A tyrosine on a helix of the target, a YdhG-like domain-containing protein from Chloroflexota, lay at the heart of the site bound by the starting nanobody. The designs were judged by computation alone, so every structure and outcome here is a prediction, not a measurement.

Target sequence: MAENNHQTFEAFLIHYPVSVQKLARNARTLIQAAMPASVEQFDPSANLIAYGLDRSYKGLVCGITLHKAYINIMFAQGASLPDPQGLLQGTGKLARHIRVERMADLEAPEIRSLLETALQRKTQ

Starting nanobody: DVQLVESGGGLVQPGGSLRLSCAASESISNILFLAWYRQGPGEQRELVAVISSDGSTDYADSVKGRFTISRDNAKNMVYLLMSNLRPEDTAVYYCNRGLGEPWGQGTQVTVSS

In silico complex, binder last:
Amino acid sequence: MAENNHQTFEAFLIHYPVSVQKLARNARTLIQAAMPASVEQFDPSANLIAYGLDRSYKGLVCGITLHKAYINIMFAQGASLPDPQGLLQGTGKLARHIRVERMADLEAPEIRSLLETALQRKTQ
Amino acid sequence: DVQLVESGGGLVQPGGSLRLSCAASESISNILFLAWYRQGPGEQRELVAVISSDGSTDYADSVKGRFTISRDNAKNMVYLLMSNLRPEDTAVYYCNRGLGEPWGQGTQVTVSS
Repeated sequence: MAENNHQTFEAFLIHYPVSVQKLARNARTLIQAAMPASVEQFDPSANLIAYGLDRSYKGLVCGITLHKAYINIMFAQGASLPDPQGLLQGTGKLARHIRVERMADLEAPEIRSLLETALQRKTQ
Repeated sequence: DVQLVESGGGLVQPGGSLRLSCAASESISNILFLAWYRQGPGEQRELVAVISSDGSTDYADSVKGRFTISRDNAKNMVYLLMSNLRPEDTAVYYCNRGLGEPWGQGTQVTVSS
């Protein structure tokens, strides 16, 4: 599964513009550094790479959604996360996201803090 | 892009049962999460049930024990079997990929005597 995920990740990305591919690769590196044991899953129909404790929705922590010119880092229960810098967007009851339009958007150290808190809440 | 179309709503008495259907325009075999949401009058849309690609299910506390989500990959269908319905289950029900994606028209369920 892990070995096939790298091959699947590259095949998933090739359908997106090069600029979006670069953003997604860097976001993946950030997520995997914060969540090295996470289960990575791909849903091409949703333009989604999902990261969780297992393959279930209950275990879902975060993900990357890919668009034509940007990505979002999605947090499945982002509405409950501390966000003192105001990075999270969204209006639903649970999910929030960070819009990533350029590499500089990935440099905010608060992204790592949000990822770590989201993981910790799922492992409680 | 997968289109998801809801059907099967209607008027039902309290304590009754109803099965909602969601028809997908393409294969659902590789869709990670398939979900039913609902929106009651004047309320925000809320997650009701999810079925994951591994077959696991999750339910809102308000419907646990009364509602059952299922999927039929061969028919590209998702179902919500609702039992012991209550007036507070009155809502428009939406089938979605569990990620707040674009919403369909939904199907109205009204629980009233």

That tyrosine, Tyr57, was met by residues from all three binder CDRs and the framework. Numbering is sequential along each chain and follows no antibody scheme. Swaps always refer to the binder, and each variant was compared with its parent, the best design up to that point.

## Variant 1: Asp54Phe/Leu99Ala

Binder Asp54, in CDR2, lay against target Arg55, and Leu99, in CDR3, against target Leu48. Predicted affinity following Asp54Phe/Leu99Ala turned out far lower. No reliable binding mode emerged. Losing an acid beside an arginine and shortening a hydrophobic side chain could both have contributed.

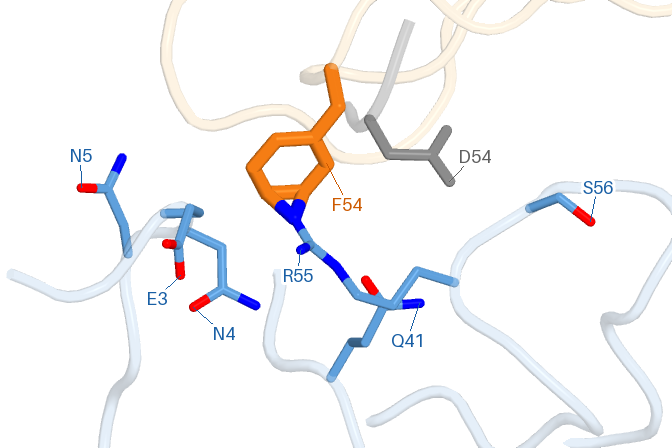
Asp54Phe near target Arg55 and Ser56, with the old side chain in gray, the new one in orange and target residues in blue. Dashes in these pictures mark polar contacts in a single prediction; a bond that most other predictions lack is treated as absent in the text.

## Variant 2: Ser52Gln/Asp54Gln

In CDR2, Ser52 touched target Ser56 and hydrogen-bonded to the backbone of target Tyr57, while Asp54 met target Arg55. What Ser52Gln/Asp54Gln did was sharply reduce modelled binding. The complex could not be placed with confidence. Glutamine, though polar, may have been too long to reproduce the serine's bond.

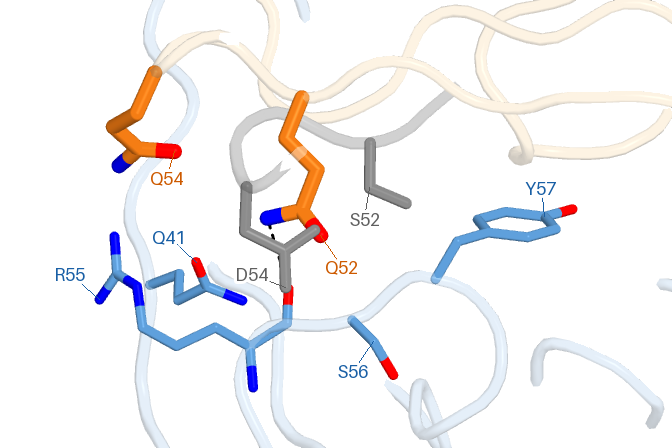
Ser52Gln/Asp54Gln beside target Arg55, Ser56 and Tyr57.

## Variant 3: Asn30Thr/Ser52Asp

Asn30, in CDR1, grazed target Phe42 and Asp43, and Ser52 bonded to the target's Tyr57 backbone. With Asn30Thr/Ser52Asp, the parent was predicted to remain much the better binder. Thr30 stayed peripheral, Asp52 only brushed the target, and binder Asp58 lost its bond to the backbone of target Lys58. Aspartate normally cannot donate a hydrogen bond as serine does, which may have loosened CDR2.

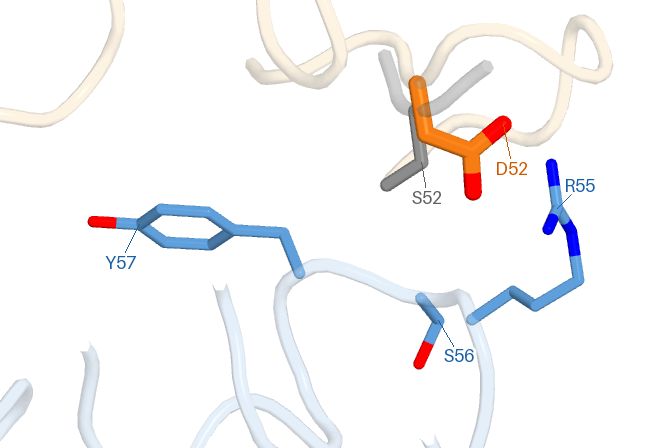
Ser52Asp beside target Arg55, Ser56 and Tyr57.

## Variant 4: Phe33Val/Val50Phe/Arg97Phe

Phe33, in CDR1, rested on target Ser56, Tyr57 and Leu60, and Val50, in CDR2, on that same tyrosine. Arg97, in CDR3, hydrogen-bonded to target Ser45 and touched target Ala46. Computed affinity after these swaps was far lower. Without a dependable structure, the effects of removing one ring, adding others and losing the arginine's bonds could not be separated.

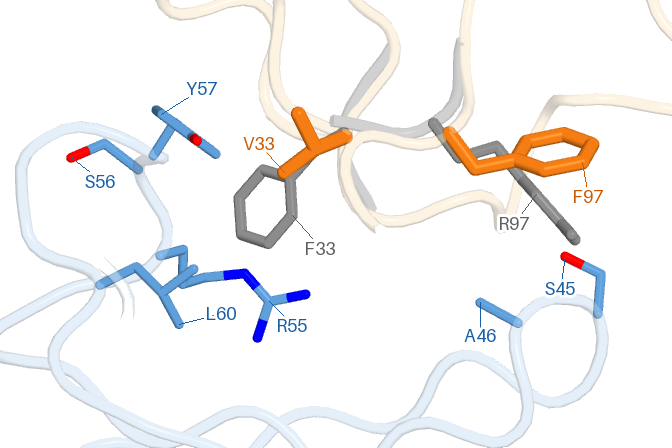
Phe33Val and Arg97Phe laid onto the parent's pose, near target Ser45, Ala46, Tyr57 and Leu60.

## Variant 5: Ile31Arg/Gly98Leu

Ile31, in CDR1, skimmed target Asp43 and Ser45, while Gly98, in CDR3, bonded through its backbone to target Tyr57. The swaps boosted predicted binding, and this variant became the parent. Arg31 hydrogen-bonded to target Ser45, Leu98 packed against the tyrosine, and binder Leu99 shifted from target Leu48 to Met74. Either the new polar contact or better burial of the tyrosine could explain the gain.

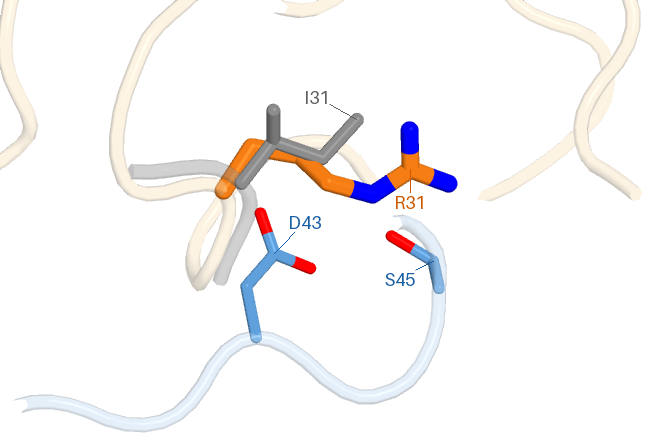
Ile31Arg beside target Asp43 and Ser45.

## Variant 6: Asn30Gly/Leu99Phe/Gly100Ala

Asn30 grazed target Asp43, Leu99 lay on target Met74, and Gly100 had no lasting contact. With these swaps, the parent was outperformed in the model, and all three were carried forward. Gly30 and Ala100 made no stable contact, but Phe99 reached target Leu48, Leu60, Met74, Ala76 and Ala95. In the binder's framework, Arg45 gained a backbone bond to target Lys93 and Leu47 met target Leu94, although Glu46 lost its salt bridge to the lysine. The ring's fit in a hydrophobic pocket was the likeliest, though unisolated, cause.

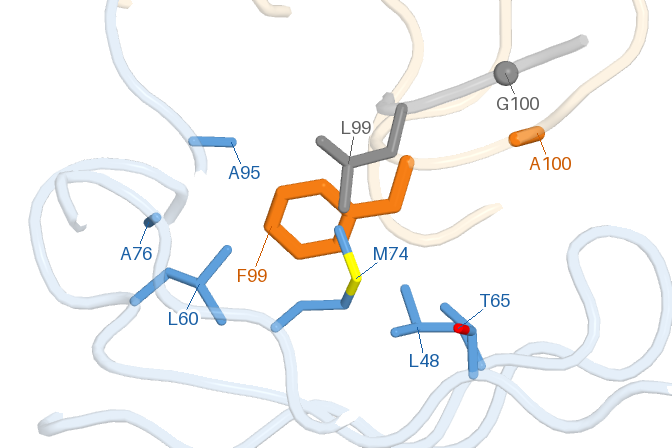
Leu99Phe/Gly100Ala near target Leu48, Leu60, Met74, Ala76 and Ala95.

## Variant 7: Phe33Met/Phe99Tyr

Phe33 lay on target Ser56, Tyr57 and Leu60, and Phe99 occupied the pocket. Predicted affinity following Phe33Met/Phe99Tyr proved far lower. Met33 made only glancing contacts, and Tyr99 kept most of the pocket but lost target Ala76. A flexible chain probably replaced the ring poorly, and a hydroxyl may have been unwelcome among nonpolar residues.

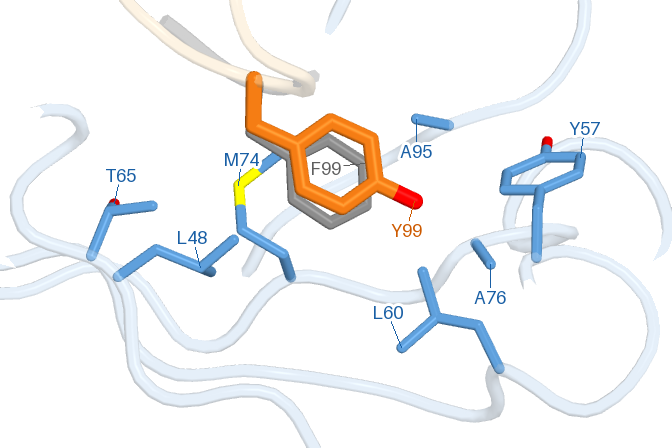
Phe99Tyr among target Leu48, Leu60, Met74, Ala76 and Ala95.

## Variant 8: Leu32Asn/Phe33Val

Leu32, in CDR1, covered the target strand from Gln41 to Asp43 and bonded through its backbone to the aspartate. Its neighbour Phe33 met target Ser56, Tyr57 and Leu60. Leu32Asn/Phe33Val greatly reduced expected binding. The model settled on no trustworthy arrangement, plausibly because CDR1 had lost much of its hydrophobic surface.

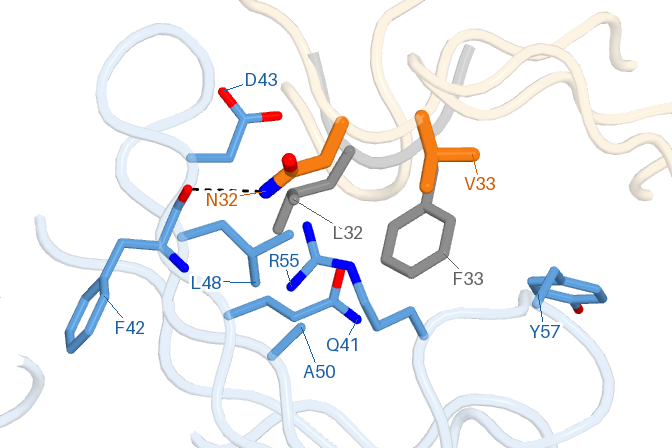
Leu32Asn/Phe33Val near target Gln41, Phe42, Asp43 and Tyr57.

## Variant 9: Leu32Ile/Ser56Ile

Leu32 lay along target Gln41, Phe42 and Asp43, while the binder's Ser56, in CDR2, grazed the target's Ser56. Against Leu32Ile/Ser56Ile, the parent remained the better predicted binder. Ile32 kept the backbone bond but traded target Phe42 for Leu48. Ile56 packed on the target serine and binder Asp54 formed a salt bridge with target Arg55, yet binder Ser52 lost its hydrogen bond. The added contacts apparently did not repay the losses.

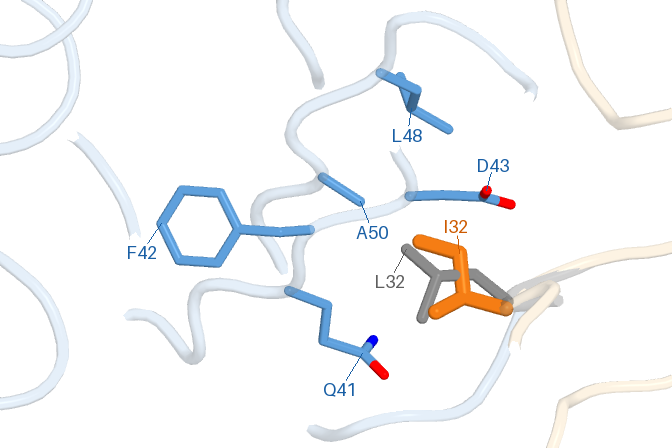
Leu32Ile beside target Gln41, Phe42, Asp43 and Leu48.

## Variant 10: Ser52Phe/Asp58Thr

The CDR2 residues Ser52 and Asp58 hydrogen-bonded to the target backbone at Tyr57 and Lys58, respectively. Modelled affinity following Ser52Phe/Asp58Thr was far lower. No convincing complex was obtained. Phenylalanine could not supply the serine's bond, and threonine removed a negative charge beside a lysine, so either may have mattered.

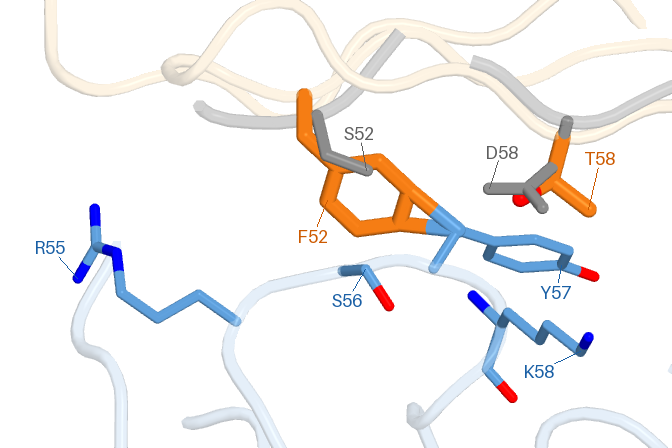
Ser52Phe/Asp58Thr beside target Ser56, Tyr57 and Lys58.

## Variant 11: Arg31Ile/Phe33Tyr

Arg31 hydrogen-bonded to target Ser45, and Phe33 packed on target Ser56, Tyr57 and Leu60. What Arg31Ile/Phe33Tyr did was raise predicted binding, making this the new parent. The restored Ile31 barely reached the target. Tyr33 kept target Tyr57 and Leu60, added Leu48 and Ala50, and hydrogen-bonded to Gln41. It probably suited a hydrophobic surface with a polar partner at its edge, and the arginine's bond was evidently dispensable.

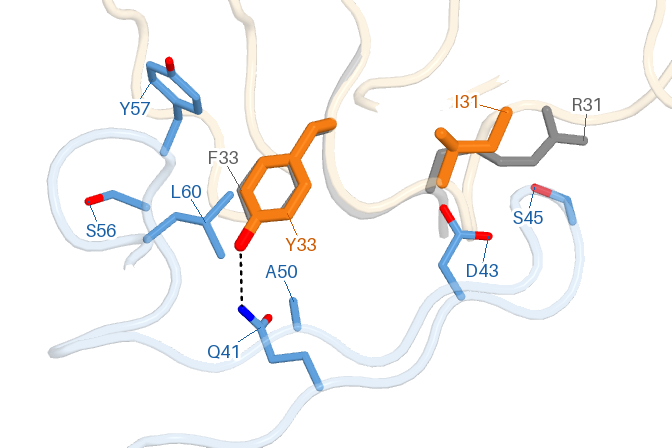
Arg31Ile/Phe33Tyr near target Gln41, Ser45, Ala50, Tyr57 and Leu60.

## Variant 12: Ser52Arg/Arg97Tyr

Ser52 bonded to the backbone of target Tyr57, and Arg97 to that of target Ser45. With Ser52Arg/Arg97Tyr, the parent was still expected to bind better. Arg52 found hydrogen bonds to target Gln41 and the Arg55 backbone, but brought its charge close to that arginine. Tyr97 retained only target Ala46, and binder Tyr33 left target Leu48 and Ala50. Repulsion and lost contacts may have outweighed the new bonds.

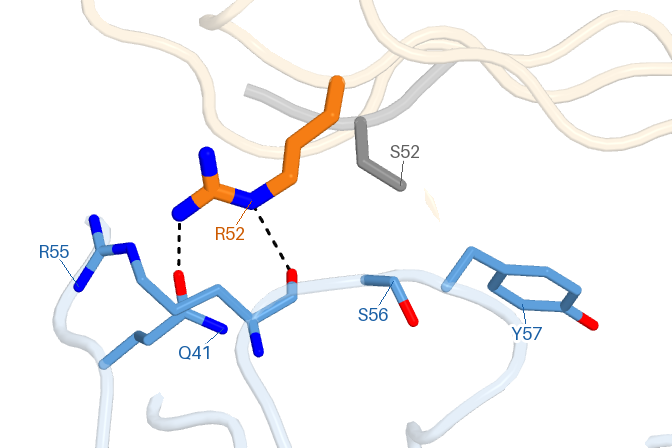
Ser52Arg near target Gln41, Arg55, Ser56 and Tyr57.

## Variant 13: Tyr33Thr/Leu98Met/Phe99Asn

Tyr33 and Leu98 both lay against target Tyr57, with Tyr33 also bonded to target Gln41, and Phe99 filled the pocket. Computed affinity after these swaps turned out far lower. The binder's position became uncertain, presumably because small polar side chains replaced both rings. The effect of Met98 could not be distinguished.

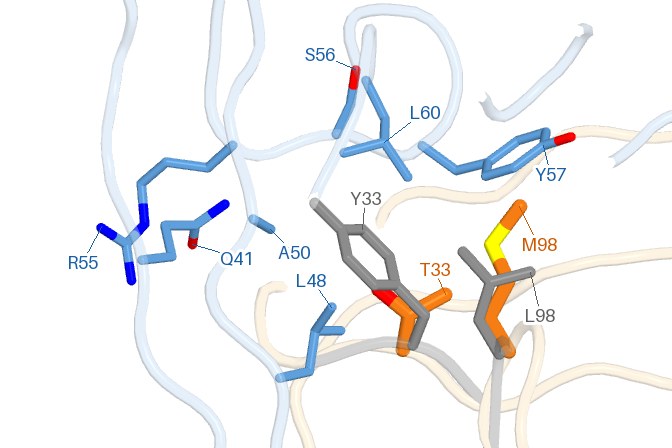
Tyr33Thr and Leu98Met laid onto the parent's pose, near target Gln41, Leu48, Tyr57 and Leu60.

## Variant 14: Ser52Leu/Asp58Ile

Ser52 and Asp58 tied CDR2 to the target backbone at Tyr57 and Lys58. Ser52Leu/Asp58Ile cut predicted binding severely. Both new side chains packed on target Tyr57, but the backbone bonds disappeared, as did that between binder Tyr33 and target Gln41. Hydrophobic contact seemed a poor substitute for polar pairing here.

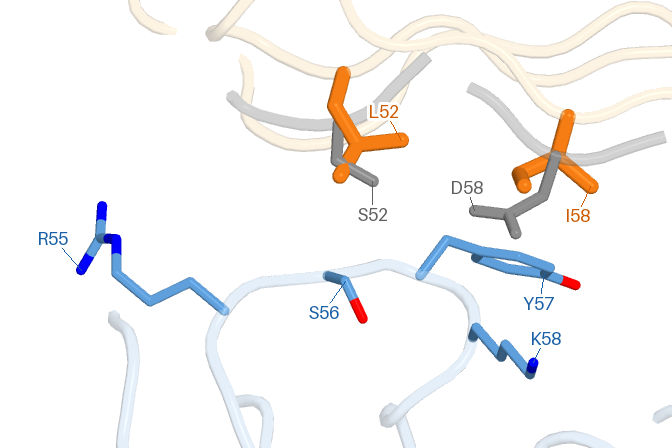
Ser52Leu/Asp58Ile beside target Ser56, Tyr57 and Lys58.

## Variant 15: Val50Leu/Leu98Asp

Val50 and Leu98 both packed against target Tyr57. After Val50Leu/Leu98Asp, the parent was by far the better binder in the model. Leu50 kept its contact, but Asp98 only brushed target Ala46 and Tyr57, and binder Tyr33 lost target Gln41 and Ala50. A carboxylate was probably ill suited to covering an aromatic ring, although the larger Leu50 may also have contributed.

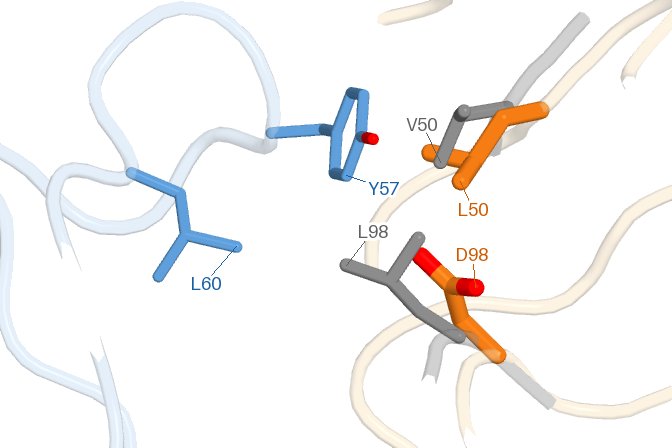
Val50Leu/Leu98Asp beside target Tyr57 and Leu60.

## Variant 16: Leu32Tyr/Phe99Tyr

Leu32 covered target Gln41 to Asp43, and Phe99 sat in the pocket. Predicted affinity following Leu32Tyr/Phe99Tyr was far lower. Tyr32 held only target Asp43, Tyr99 lost target Leu48, and binder Tyr33 slipped from target Ala50 and Leu60. As in variant 7, the pocket may have disfavored a hydroxyl, but again a second swap clouded the interpretation.

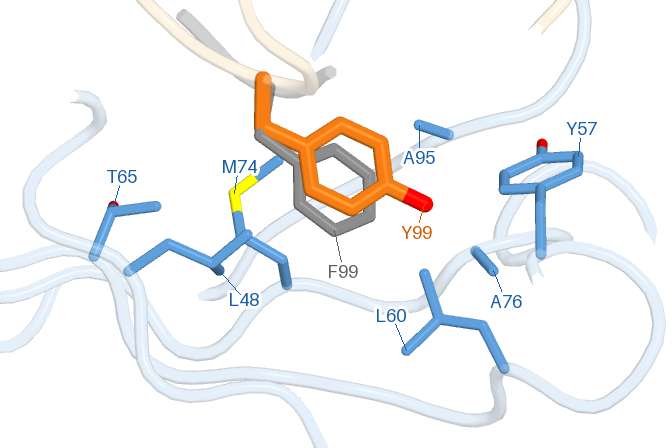
Phe99Tyr among target Leu48, Leu60, Met74, Ala76 and Ala95.

## Variant 17: Val50Ser/Phe99Ile

Val50 touched target Tyr57, while Phe99 spanned the pocket from target Leu48 to Ala95. Val50Ser/Phe99Ile greatly weakened modelled binding. Ser50 still met the tyrosine, but Ile99 reached only target Met74, and framework Gln44 lost its hold on target Thr91 and Gly92. Isoleucine appeared too short to fill the pocket.

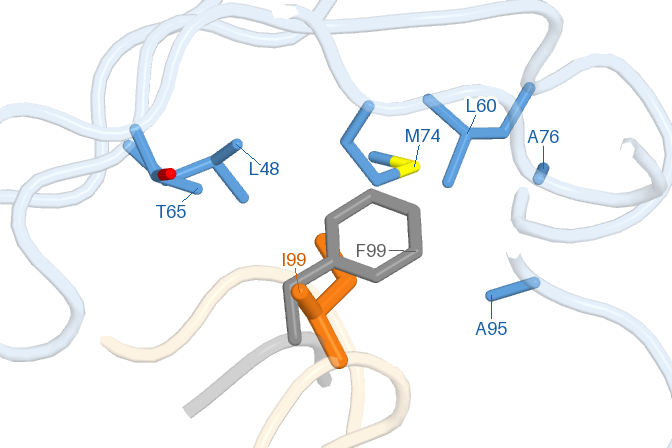
Phe99Ile near target Leu48, Leu60, Met74, Ala76 and Ala95.

## Variant 18: Ile31His/Phe99Ile

Ile31 skimmed target Asp43 and Ser45, and Phe99 lay in the pocket. With Ile31His/Phe99Ile, the parent was predicted to bind far better. His31 hydrogen-bonded to target Ser45, but Ile99 again touched only target Met74, and binder Tyr33 lost its bond to target Gln41. The same retreat with a different partner swap suggested that hydrophobicity at position 99 was insufficient without reach.

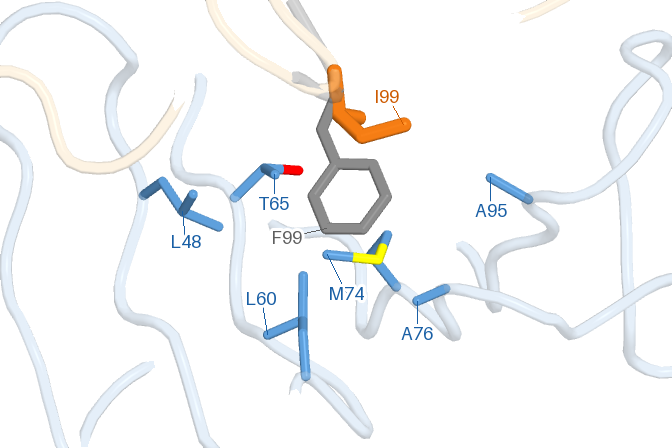
Phe99Ile beside target Met74 and the surrounding Leu48, Leu60 and Ala95.

## What the target wanted

The best design was variant 11, which differed from the start by Asn30Gly/Phe33Tyr/Gly98Leu/Leu99Phe/Gly100Ala. It had a confidently modelled interface and was predicted to bind far better than the starting nanobody.

Final nanobody: DVQLVESGGGLVQPGGSLRLSCAASESISGILYLAWYRQGPGEQRELVAVISSDGSTDYADSVKGRFTISRDNAKNMVYLLMSNLRPEDTAVYYCNRLFAEPWGQGTQVTVSS

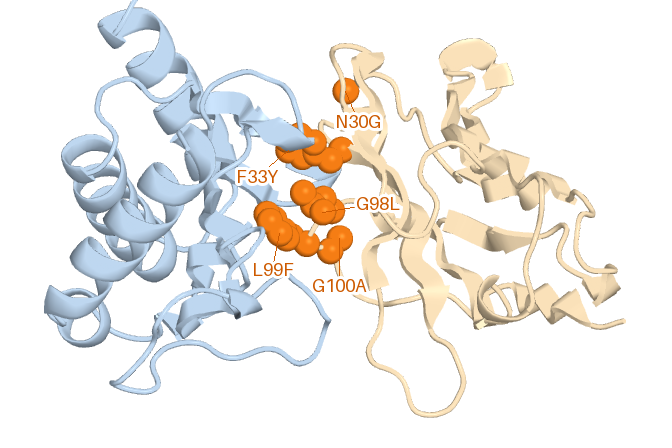
The final complex, with the target in pale blue, the binder in pale orange and side chains that differ from the start as orange spheres.

Because swaps were always combined, preferences at single positions remained inferences. The predictions favored two aromatic anchors on the binder: phenylalanine at 99, in the pocket of target Leu48, Leu60, Met74, Ala76 and Ala95, and tyrosine at 33, packing on target Tyr57 while bonding to target Gln41. They also favored aliphatic side chains, with Val50 and Leu98 against the target tyrosine and Leu32 along the Gln41 to Asp43 strand.

Around these, the favored binder kept polar residues. Ser52, Asp58 and Arg97 bonded to the target backbone, Asp54 sat beside target Arg55, and framework residues 44 to 47 met the target loop from Thr91 to Leu94. A hydrogen bond from position 31 was optional. The predictions argued against replacing Ser52 or Leu32, removing either anchor's ring, adding a hydroxyl at 99, placing an acid at 98, or bringing a positive charge close to target Arg55.